Student: The target is the bacterial nitrogen fixation protein NifU.

Target sequence: MSDLTDLYQTVILDHNKRPRNRGKPPAANRVATGDNPTCGDSCTVYLQLDGDRIADIGFEGSGCAISQASASLMTTRLKGKTAAEAAADYEQFRHIVTTGEQPEEFDELAAFAGVHAYPARIKCATLSWHAALEALRNGRPSSAV

Starting binder: QFPYSLEEALAISPRFRELYRQMLEIHEERMAALEGKLSEAERRRRFRDFEMDFMIIYGPSVPNQ

In silico complex, binder last:
């Protein structure tokens, strides 16, 4: 009962207490901002994109515990990945947050499964991921931010 | 929508109380960083959102669900 439950309970707390990759990477060259007007959450994602690969990634913004923890986790998952791998990771996350499905083995993404019953909170969980994918596709050069 | 209130969950689970205490501290730090930027109504709304989010994430893990 409590083995995986205990691990999942610490994921969102830890990412809120100790956000990973918060801030703008020194060599960032892509940026996009996502806003959720319903709740006022905002997330800016910065990428250092070297060819098709995310060499570095950071985030800033204000928002709820769900959106902030999701942004922090997202940066740890996407750092070092290609745009195609990033899109695949997002599809895995989207599946979890829209269906509530729990994997057999521990995966930090599944800490967010509980939001599936609350559509407004699914938007909080996915905000940073959408900003990251936008930065990959159409992001402004960071020198213009 | 939940089988129990936040207050009931806090009463029966020491781990849930500790999670709440820590998440509340983080929420309060974020609200302090926005001092002067939010109306009182917006602050109350964000607190209600905080409690709902907490229950969405941690509520299912309380014993007896």

All structures and effects on binding here are a prediction model's informed guesses, not measurements. What does L19E+R46M do to the binder?

Tutor: It brings a large predicted loss, with no reliable placement on the target. Binder Leu19, in helix 2, originally rests against target Gln9, while binder Arg46, in helix 3, only grazes target Gly40. A charged glutamate may be costly where leucine was packed, but this mutant cannot separate the swaps. The starting design remains the baseline.

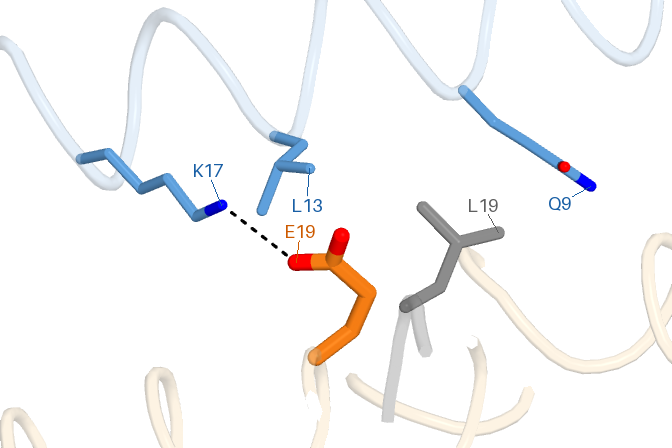
L19E near target Gln9, Leu13 and Lys17, with the old side chain gray, the new one orange and target residues blue. The close-ups each come from a single predicted structure, whose polar contacts are dashed; some don't hold up in repeat predictions, and the text doesn't count them.

Student: What about M23L, also in helix 2?

Tutor: It is predicted to be harmless. Leucine sits against target Leu13 and Asn16 just as methionine does, so either hydrophobic side chain seems to fill the space. With no clear advantage, the baseline keeps Met23.

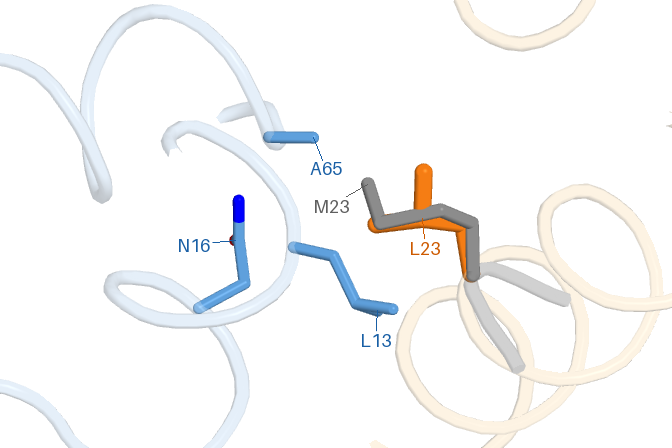
M23L beside target Leu13, Asn16 and Ala65.

Student: How does R15Y+D53F fare?

Tutor: Predicted affinity decreases sharply, and the binder's position becomes uncertain. In the baseline, binder Arg15 in helix 2 forms a salt bridge with target Asp6 and a hydrogen bond with Gln9. Binder Asp53 in helix 3 touches target Ile66 and pairs with Arg121. The aromatic replacements remove both charges and add bulk, though either swap could be responsible. Neither is kept.

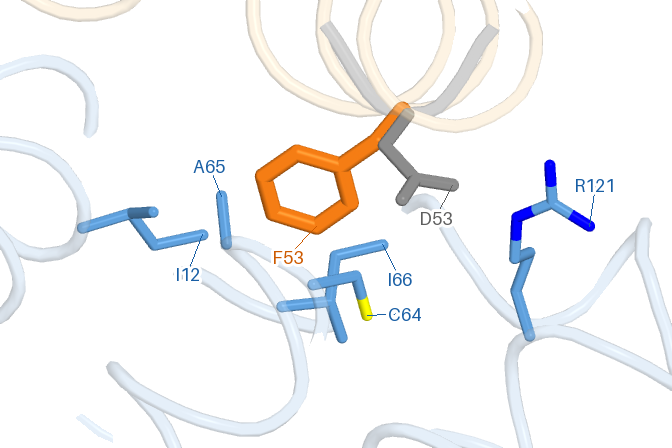
D53F, with the mutant laid onto the baseline's pose, near target Cys64, Ile66 and Arg121.

Student: And R46E+I57W?

Tutor: The modelled interaction gets much weaker, leaving no dependable pose, so the baseline stands. Binder Ile57, in helix 3, nestles against target Ile12 and Ile66, where tryptophan may be too large. The charge reversal at binder position 46 could also contribute.

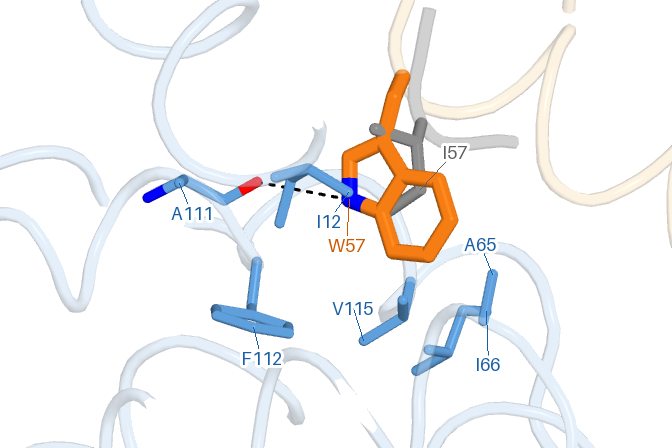
I57W among target Ile12, Ile66, Ala111 and Val115.

Student: What happens with Q1V, in the binder's opening loop?

Tutor: That is a predicted loss, and it is dropped. Binder Gln1 lies against target Tyr118 and hydrogen-bonds to it. Valine is shorter, has no polar group on its side chain and hardly reaches the tyrosine, which may explain the result. Binder Leu19 also loses its packing with target Gln9.

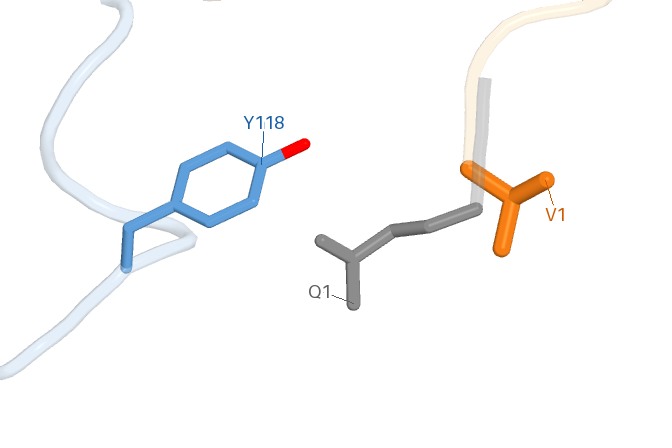
Q1V next to target Tyr118.

Student: What does D53S do?

Tutor: Predicted affinity is essentially unchanged. Serine still touches target Ile66 but gives up the salt bridge and packing with Arg121, which binder Met52 now leans against. The charge pair therefore seems dispensable when the replacement is small and polar. Asp53 stays in the baseline.

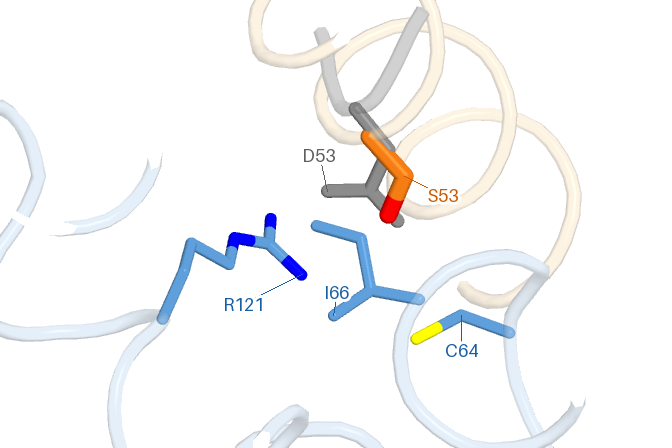
D53S near target Cys64, Ile66 and Arg121.

Student: How about R15G?

Tutor: This swap is predicted to be harmless, though it is not adopted. Glycine loses arginine's links to target Asp6 and Gln9, and binder Leu19 slips off Gln9, while binder Met52 gains contact with target Arg121. The Asp6 salt bridge may be worth little, as is common where water competes for the charges.

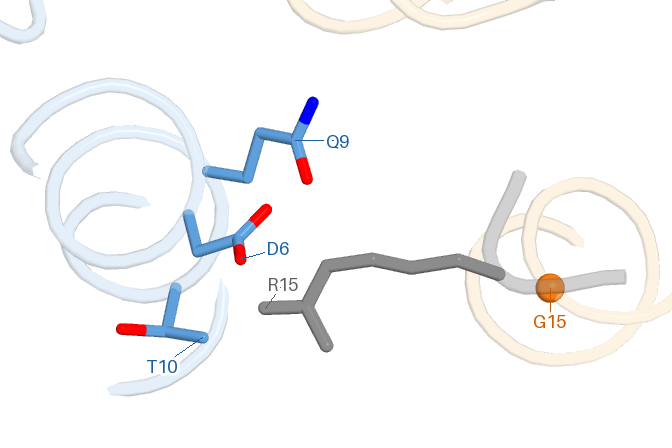
R15G near target Asp6, Gln9 and Thr10.

Student: What comes of S5T+G59Y?

Tutor: A predicted gain, and this mutant becomes the baseline. Neither binder position, 5 in the opening loop or 59 in helix 3, touches the target consistently before or after. Binder Leu19 even loses its packing on target Gln9, so the contacts don't explain the result. Replacing a flexible glycine might steady the helix, but neither swap can be credited alone.

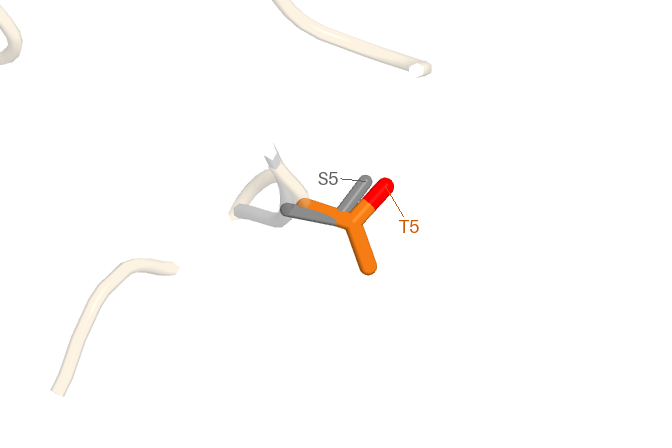
S5T, with no target residue close enough to be drawn.

Student: Starting from there, what does R15K+I57N do?

Tutor: The pair is predicted to be harmful and is discarded. Binder Lys15 keeps the salt bridge to target Asp6 but not the hydrogen bond to Gln9. Binder Asn57 still touches target Ile12 but loses Ile66, while binder Ile56 picks up target Gly114. Since position 15 tolerated glycine, I suspect the polar amide in a hydrophobic spot at 57, though that is an inference.

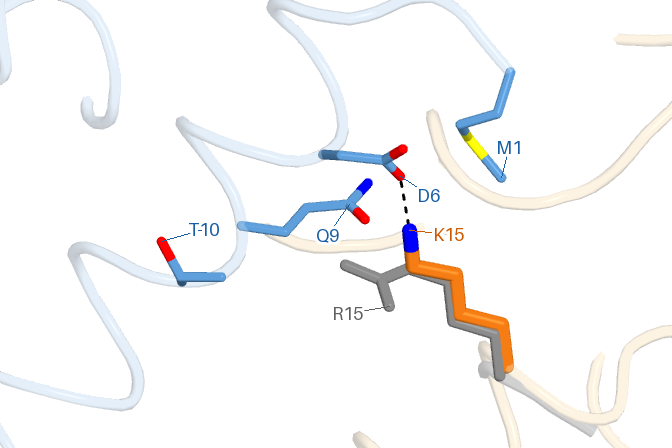
R15K near target Asp6, Gln9 and Thr10.

Student: And D53L?

Tutor: Predicted affinity decreases, so Asp53 stays. Leucine packs against target Cys64, Ile66 and Arg121, and binder Phe2 reaches target Tyr118, but the salt bridge to Arg121 goes. Serine lost that bridge without a predicted penalty, so the likelier problem is a larger, greasy group beside the charged arginine. Extra contact need not mean a better fit.

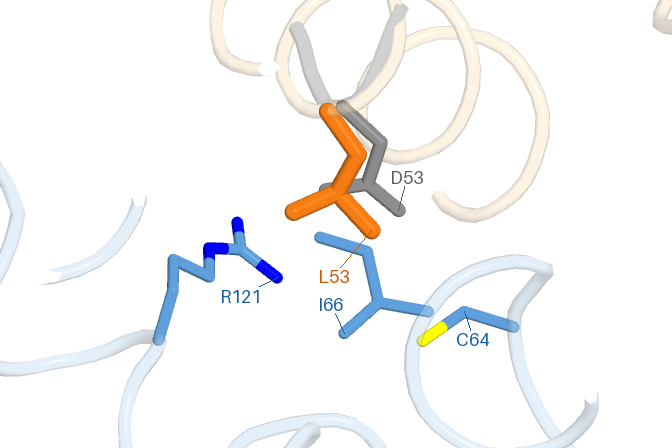
D53L beside target Cys64, Ile66 and Arg121.

Student: What is the effect of R45K, in helix 3?

Tutor: The modelled interaction holds about steady. In this baseline, binder Arg45 merely brushes target Cys39, and lysine brushes neighboring Thr38 instead. Both offer a long, positive side chain at the edge of the interface, with apparently little to choose between them. Arginine is retained.

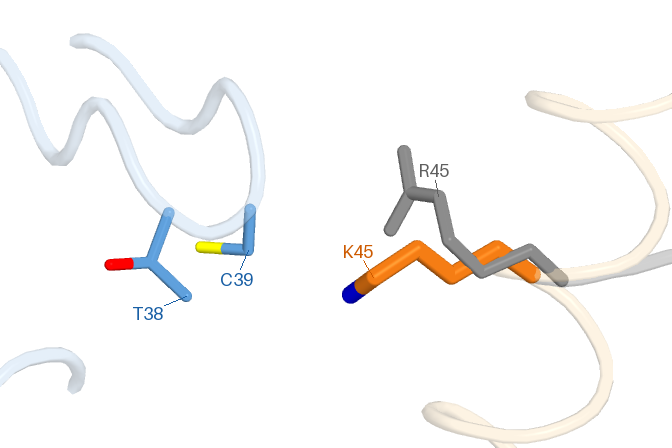
R45K near target Thr38 and Cys39.

Student: How does Y58F turn out?

Tutor: The modelled interaction gets stronger, and the swap joins the baseline. Binder Tyr58, in helix 3, packs on target Gln9 and hydrogen-bonds to the backbone at Gln9 and Leu13. Phenylalanine lacks the hydroxyl, but its ring contacts target Ile12 as well as Gln9, and the binder's backbone at 57 and 58 now bonds to Gln9.

Nearby, binder Asp49 and Ile56 gain packing on target Arg121 and Gly114 respectively, while binder Arg15 loses its bond to Gln9 and Ile57 leaves target Ile66. Removing the hydroxyl plausibly lets the ring settle against a nonpolar surface.

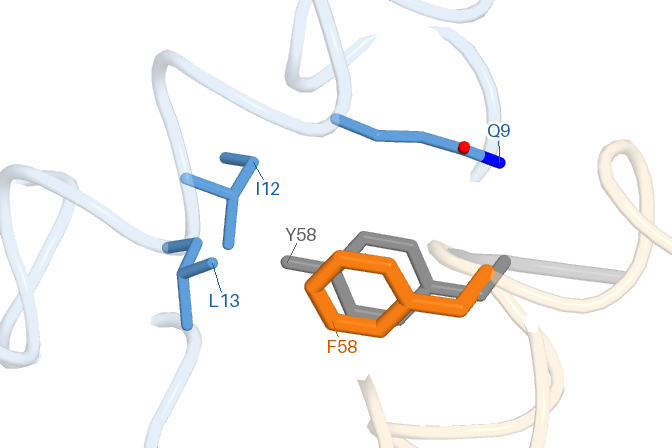
Y58F against target Gln9, Ile12 and Leu13.

Student: What about R46M+D49N, both in helix 3?

Tutor: Together they are predicted to be neutral, and the baseline is unchanged. Binder Arg46 only skims target Gly40, Ser62 and Gly63, and methionine makes no lasting contact. Binder Asn49 trades aspartate's salt bridge with target Arg121 for a hydrogen bond, which may compensate, and binder Asp53 gains contact with target Cys64. The tolerance of Met46 here also suggests that L19E was the trouble in L19E+R46M, although the baseline differs.

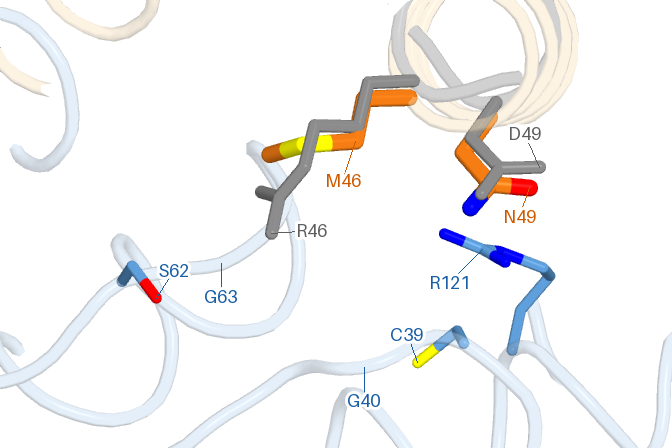
R46M+D49N near target Cys39, Gly40, Ser62, Gly63 and Arg121.

Student: What does L19F do?

Tutor: Predicted affinity increases, so Phe19 is carried forward. In this baseline, binder Leu19 scarcely reaches target Gln9 and Leu13, whereas the larger ring packs against both, probably filling a gap along the target helix. Elsewhere, binder Asp49 exchanges its packing on target Arg121 for a backbone hydrogen bond.

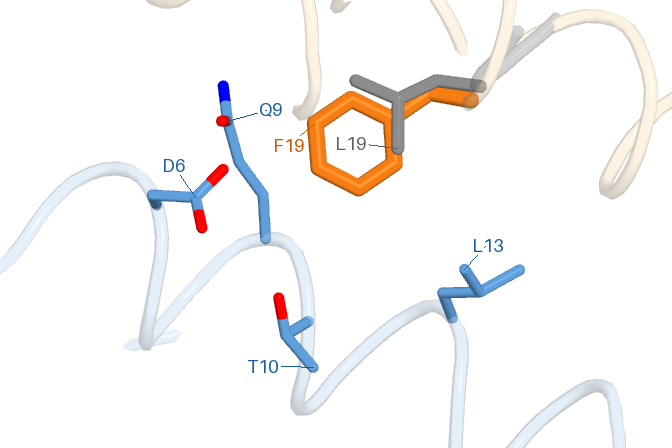
L19F near target Asp6, Gln9, Thr10 and Leu13.

Student: And D49N by itself?

Tutor: There is no clear predicted gain or loss, and Asp49 remains. Asparagine rests against target Arg121 without aspartate's salt bridge or backbone hydrogen bond, and binder Met52 loses touch with that arginine. A negative charge at 49 seems optional, at least with binder Asp53 still present.

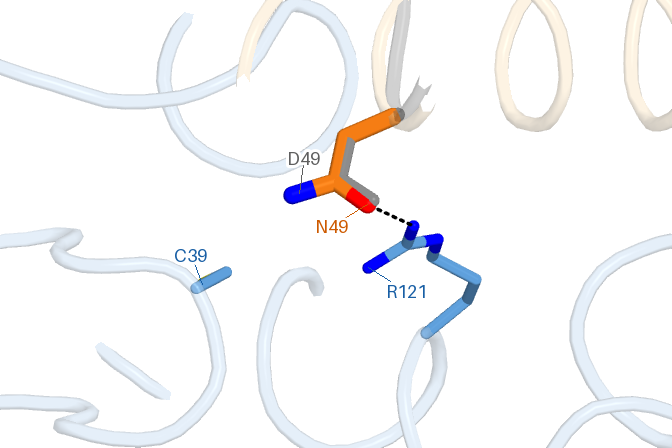
D49N near target Cys39 and Arg121.

Student: How does I26V fare, in helix 2?

Tutor: It is predicted to be harmless but is not taken up. Valine packs on target Asn16 and Lys17 as isoleucine does, so the extra carbon appears unnecessary. Binder Gln22 and Ile57 gain packing on target Lys17 and Ile66 respectively, while binder Asp53 loses its packing on target Arg121.

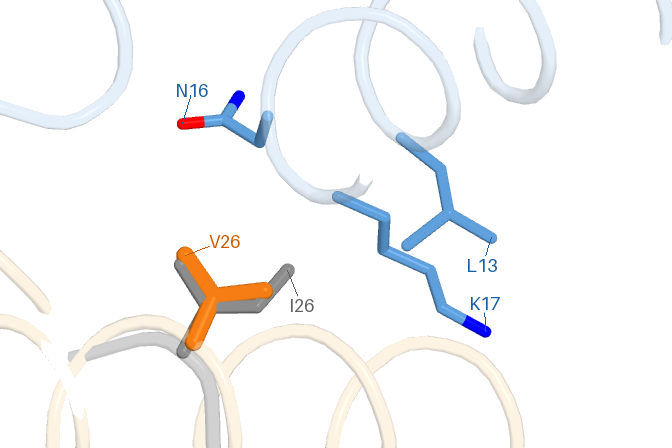
I26V beside target Leu13, Asn16 and Lys17.

Student: Which design comes out best overall?

Tutor: The one carrying S5T+L19F+Y58F+G59Y, with a large predicted gain over the start and a confidently modelled interface.

Its sequence is: QFPYTLEEALAISPRFREFYRQMLEIHEERMAALEGKLSEAERRRRFRDFEMDFMIIFYPSVPNQ

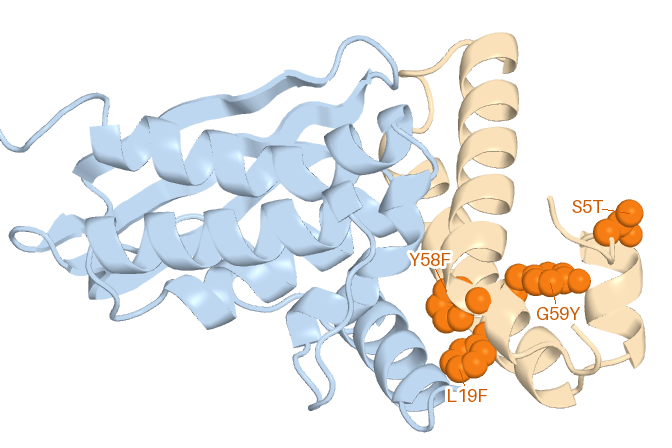
The final complex, with the target pale blue, the binder pale orange and the side chains that differ from the start as orange spheres.

Student: So what does this target want from a binder?

Tutor: The predictions favor nonpolar packing along the target helix bearing Gln9, Ile12, Leu13 and Asn16. Phenylalanine suits binder positions 19 and 58, with Ile57 against target Ile12 and medium-sized hydrophobic side chains at binder 23 and 26. Binder Gln22 and Arg30 add hydrogen bonds to target Lys17 and Asn16, and binder Ile56 covers target Val115 and Tyr118, though none of these binder positions is varied. Thr5 and Tyr59 are favored as a pair, without steady target contact.

Around target Arg121, small polar side chains fit: aspartate or asparagine at binder 49, and aspartate or serine at 53. No single salt bridge examined appears essential. The predictions argue against leucine at 53 and valine in place of Gln1. Less certainly, since those swaps come in pairs, they also discourage glutamate at 19, phenylalanine at 53, and a polar or very bulky residue at 57.